The target was ribonuclease P protein component 1 from Methanococcus aeolicus.

Target sequence: MITPYNILRHELIGLDVEITQSTNKSLVGLKGKIVYETRNTINIERFDNSKEVMIPKDIAVFKFKLNEEYIEVIGELLMGRPEDRLKRKIKNIYPY

Starting antibody Fv (chains H: and L:, each numbered sequentially): VH: QITLKESGPTLVKPTQTLTLTCTVSGFSVADFSIHWIRQPPGKALEWLGVILIFNVKLYNAAFMSRLTITKDNSKNQVVLTMNNMDPVDTATYYCARPEKGQLSLPYWGQGTLVTVSS VL: DIQMTQSPSSLSASVGDRVTITCKASQDVFDELAWYQQKPGKAPKLLIYDATTRQTGVPDRFSGSGYGTDFTFTISSLQPEDIATYFCQQYESYPRTFGQGTKLEIK

The structures, and the effect of every mutation on binding, were computed rather than measured.

## Mutant 1: L:S93F

Predicted affinity fell sharply with L:S93F, in CDR-L3. The serine had rested against target N92, and the phenylalanine kept that contact while also reaching K89. Over in the heavy chain, however, H:L52 shifted from target I74 to L77, H:K57 lost its backbone hydrogen bond to Y96, and H:L58 left P95. The bulky ring may have fitted only by disturbing the wider interface.

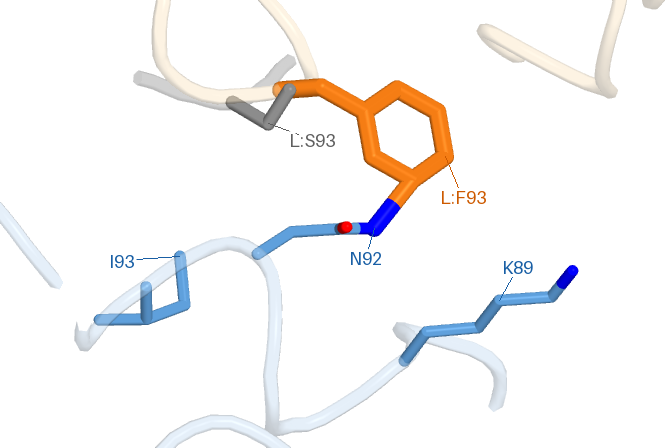
L:S93F beside target K89, N92 and I93, with the old side chain in gray, the new one in orange and target residues in blue. Only one of the repeated predictions is pictured each time, with dashes for its possible hydrogen bonds; the text follows the consensus of the predictions, so the two can differ.

## Mutant 2: H:F54H

The CDR-H2 mutant H:F54H was predicted to bind far worse. The phenylalanine had covered target Q21, S22, A60 and V61. Histidine is smaller and more polar, but the mutant could not be placed reliably on the target, so no particular contact could be blamed.

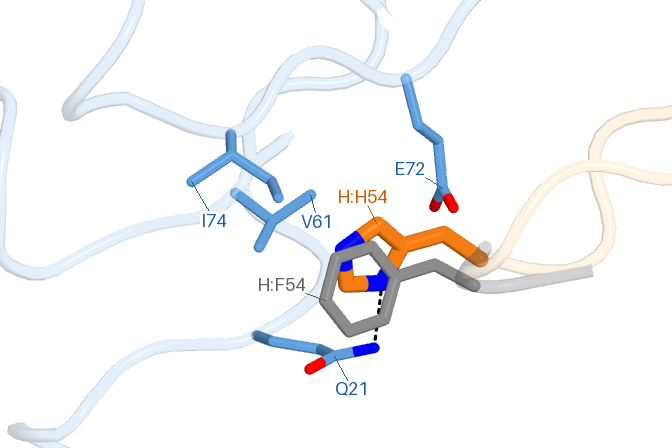
H:F54H near target Q21, V61, E72 and I74, with the parent superimposed on the new pose.

## Mutant 3: H:L52F/K100M and L:D50Q/E92T

Combining H:L52F/K100M with L:D50Q/E92T, in the second and third CDRs of each chain, left predicted affinity about level. The antibody nevertheless sat differently. H:F52 met target E11 and I13 instead of I74, and H:M100 met R9 and H10 instead of D58 and I59. The mutated light-chain residues gave up salt bridges to target R39 and R88, with L:Q50 now hydrogen-bonding to D84 and the L:T92 backbone to R81. This said little about any one mutation at the original site, and the parent sequence was kept.

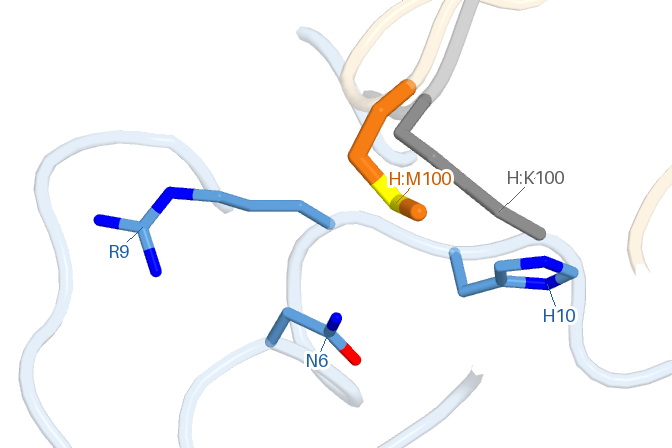
H:K100M near target N6, R9 and H10, with the parent superimposed on the new pose.

## Mutant 4: H:K100R

With H:K100R, in CDR-H3, predicted affinity rose. The lysine had hydrogen-bonded to the backbone of target D58 and leaned on I59. Arginine did both, and also lay against D58 and formed a salt bridge with it. Its broad guanidinium group probably engaged the carboxylate more readily in this setting. Despite some lost contacts elsewhere, including the bond from H:K57 to target Y96, this became the parent sequence.

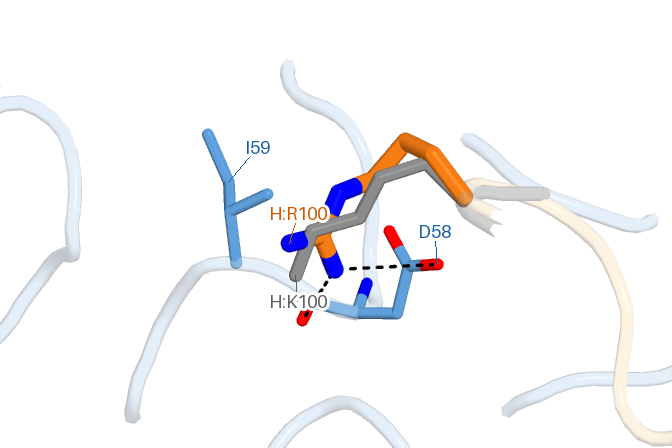
H:K100R with target D58 and I59.

## Mutant 5: L:Q27T/D31Q/E92F/S93T

L:Q27T/D31Q/E92F/S93T, spanning CDR-L1 and CDR-L3, was predicted to bind much worse. L:D31 had formed salt bridges with target R39 and R81, and L:E92 with R88. Their replacements still touched those arginines and made hydrogen bonds, but offered no opposing charge. L:T27 had no lasting contact, while L:T93 bonded to the backbone of target K89. Removing acids from such a basic surface was a plausible cause, although the mutations were not tested separately.

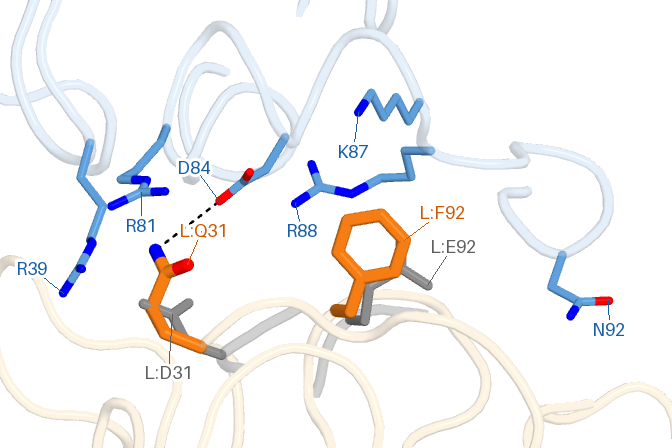
L:D31Q/E92F among target R39, R81, D84, K87, R88 and N92.

## Mutant 6: H:L52M/I53L/N55D and L:S93D

Predicted affinity rose when H:L52M/I53L/N55D in CDR-H2 was joined by L:S93D, and all four mutations were carried forward. H:M52 kept the leucine's contact with target I74 and extended to E76, while H:L53 kept I59 and added T23. Neither H:N55 nor H:D55 engaged the target consistently. L:D93 left target N92 and only brushed K91. Closer nonpolar packing and extra negative charge could each have helped, but their contributions could not be separated.

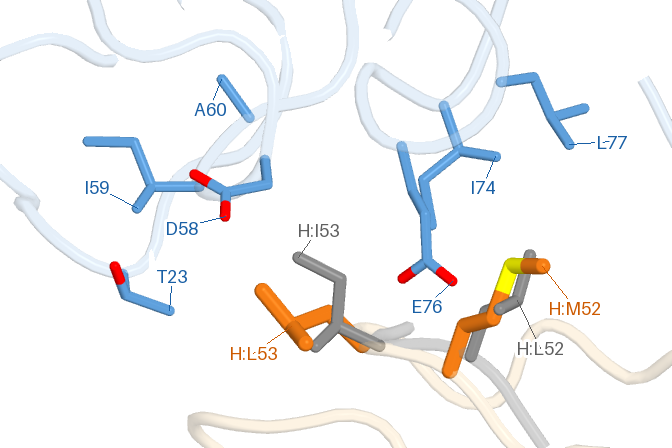
H:L52M/I53L with target T23, I59, I74, E76 and their neighbors.

## Mutant 7: H:F54S

H:F54S was predicted to bind worse than the parent sequence. Where the ring had spread over target Q21, S22, A60 and V61, serine only grazed Q21, V61 and I74. Its neighbors changed too: H:M52 lost target I74, and H:L53 traded T23 and I59 for A60. In this background, the ring seemed to help seat CDR-H2.

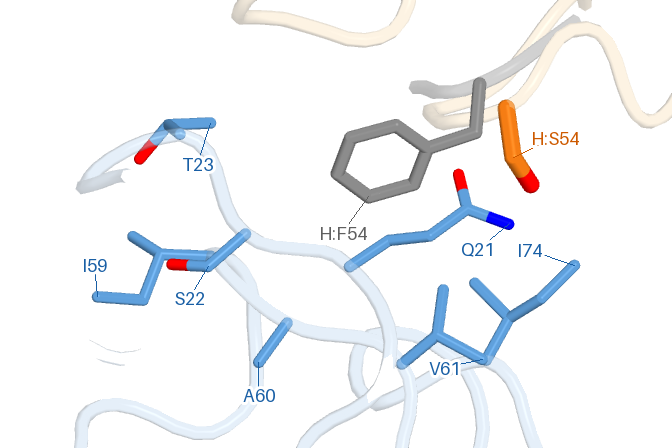
H:F54S facing the target patch around Q21, S22, A60 and V61.

## Mutant 8: H:R100S

Predicted affinity hardly moved with H:R100S, and the arginine was retained. Serine scarcely reached target D58, giving up the salt bridge, the hydrogen bond and the packing against D58 and I59. A new salt bridge between L:E32 and target R39 may have compensated. Arginine had outperformed lysine earlier, but its contacts appeared dispensable here.

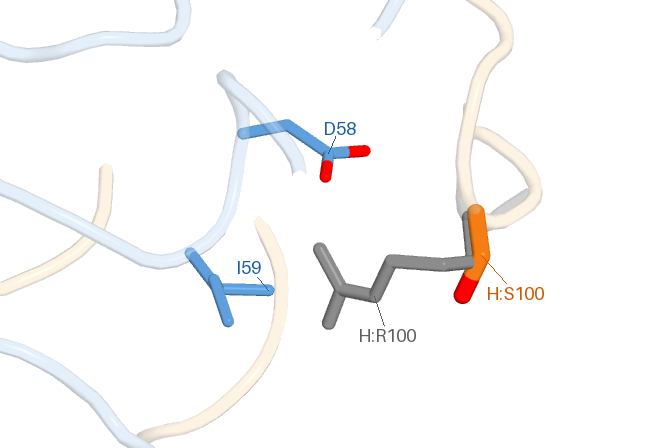
H:R100S with target D58 and I59.

## Mutant 9: H:M52K

H:M52K lowered predicted affinity. Like methionine, the lysine lay against target I74 and E76, and it even added a salt bridge to E76. Elsewhere, H:F54 gained contacts and L:Y94 lost target L77. The contacts alone did not explain the fall, but stripping water from a charged group beside I74 may have cost more than the ion pair returned.

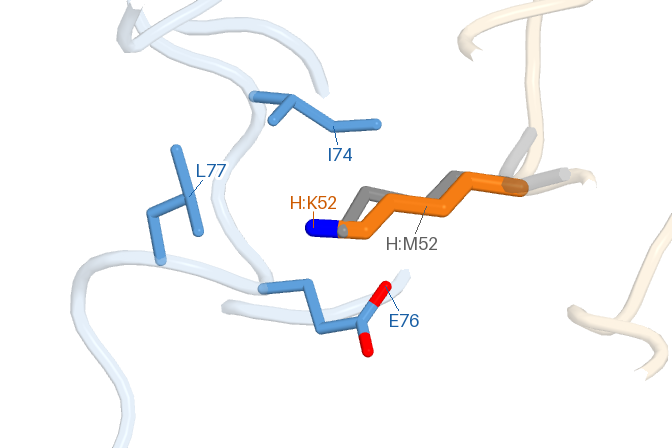
H:M52K beside target I74, E76 and L77.

## Mutant 10: L:E32M

The CDR-L1 mutant L:E32M was predicted to bind slightly better and became the parent sequence. Although the glutamate had paired with target R88 in the starting design, by now it only skimmed G80. Methionine made similarly faint contact with target M79. The small gain may have been indirect, since L:D93 acquired a salt bridge to target K91.

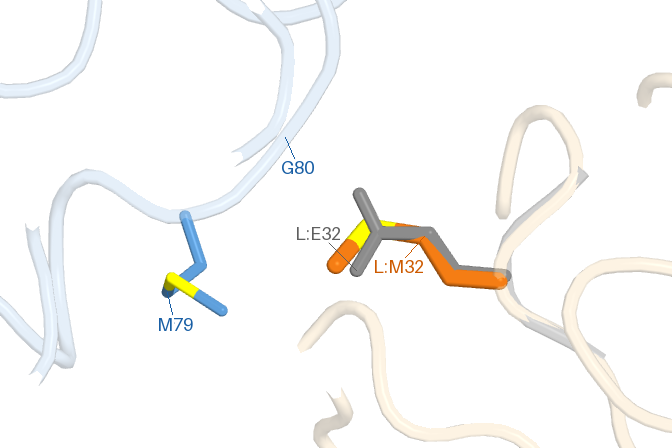
L:E32M near target M79 and G80.

## Mutant 11: H:G101Y/Q102R and L:F30Y/M32E

Predicted affinity fell steeply for H:G101Y/Q102R in CDR-H3 together with L:F30Y/M32E in CDR-L1. H:Y101 preserved the glycine's backbone hydrogen bonds to target N40 and D58 and added packing against N40 and P56, while H:R102 remained as peripheral as the glutamine. L:Y30 added a hydrogen bond to the backbone of target R88, and L:E32 paired with R39 and R88.

Against these gains, H:D31, H:F54 and L:Y67 lost packing with target T23, A60 and D84, respectively. Replacing glycine with a large ring might have strained the loop, but no single culprit could be identified.

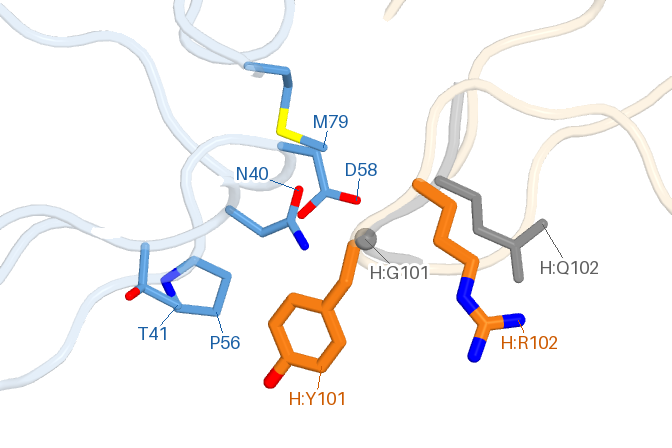
H:G101Y/Q102R with target N40, T41, P56, D58 and M79.

## Mutant 12: H:F54S

Made again, now in the parent sequence carrying L:M32, H:F54S left predicted affinity essentially unchanged and was not adopted. The ring's packing disappeared as before, and H:M52 and H:L53 lost the same contacts. This time, however, the serine hydrogen-bonded to target Q21, H:M52 found L77, and L:D31 gained a salt bridge to R81. These may have offset the loss, suggesting that the value of the phenylalanine depended on its background.

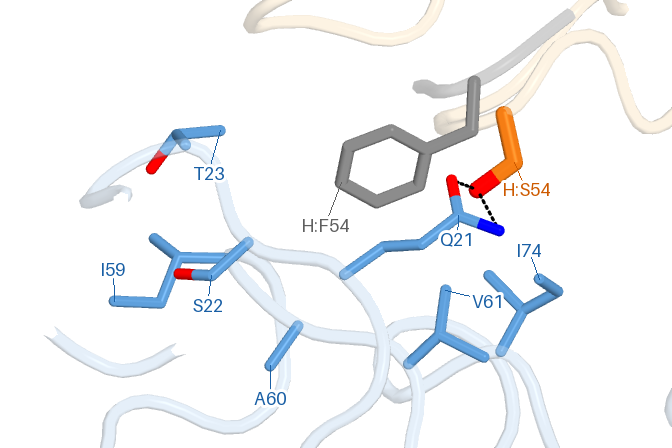
H:F54S with target Q21, S22, A60, V61 and surrounding residues.

## Mutant 13: H:E99Y

H:E99Y, in CDR-H3, was predicted to bind about as well as the parent sequence, which was kept. Both side chains made only glancing contact with target D58. L:Y67 gained a hydrogen bond to target R81, while H:D31 and L:D50 lost packing against T23 and R39. The position probably lay too far from the target for its charge to matter much.

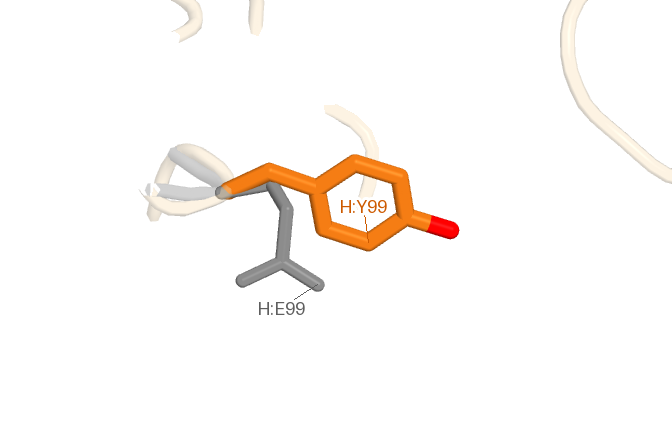
H:E99Y, with no target residue near enough to be drawn.

## Mutant 14: L:E92D

The CDR-L3 mutation L:E92D made no appreciable difference to predicted affinity and was not carried forward. The shorter acid kept both the backbone hydrogen bond and the salt bridge to target R88, but no longer paired with K91. L:D93 also exchanged its salt bridge to K91 for a hydrogen bond to that residue's backbone. With R88 still engaged, the ion pairs to K91 seemed expendable.

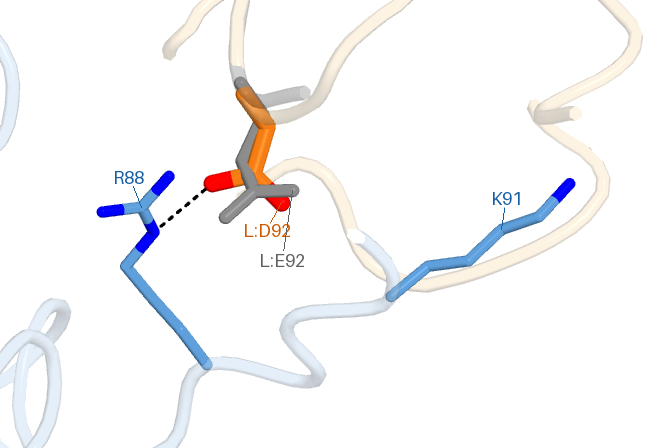
L:E92D with target R88 and K91.

## What the predictions favored

The best design was mutant 10, carrying H:L52M/I53L/N55D/K100R and L:E32M/S93D. It was predicted to bind far better than the start, and its interface was modelled with confidence.

Final sequence: VH: QITLKESGPTLVKPTQTLTLTCTVSGFSVADFSIHWIRQPPGKALEWLGVIMLFDVKLYNAAFMSRLTITKDNSKNQVVLTMNNMDPVDTATYYCARPERGQLSLPYWGQGTLVTVSS VL: DIQMTQSPSSLSASVGDRVTITCKASQDVFDMLAWYQQKPGKAPKLLIYDATTRQTGVPDRFSGSGYGTDFTFTISSLQPEDIATYFCQQYEDYPRTFGQGTKLEIK

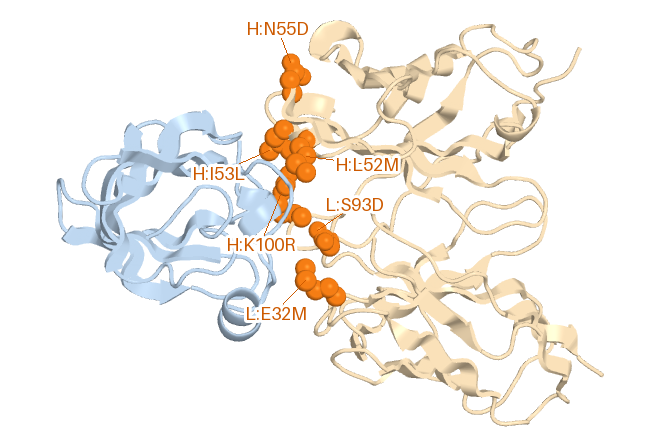
The final complex, with the target in pale blue, the antibody in pale orange and side chains that differ from the start as orange spheres.

In CDR-H2, the predictions favored nonpolar side chains: H:M52 against target I74 and E76, H:L53 against T23 and I59, and H:F54 over Q21, S22, A60 and V61. In CDR-H3, H:R100 was preferred to lysine beside target D58, although serine was tolerated. H:G101 supplied backbone bonds to N40 and D58, and H:L103, never varied, covered E76 and M79.

In the light chain, the favored design set acids against the target's basic residues, with L:D31 and L:D50 at R39, and L:E92 or L:D92 at R88. L:D93 paired with K91, L:F30 lay across D84, K87 and R88, and L:M32 was slightly preferred to glutamate.

The predictions argued against lysine in place of H:M52, histidine (and in one background serine) in place of H:F54, and phenylalanine at light-chain position 93. They also disfavored the combinations that neutralized L:D31 and L:E92 together or enlarged H:G101. An added contact was a poor guide on its own, since several mutants gained one and were still predicted to bind worse.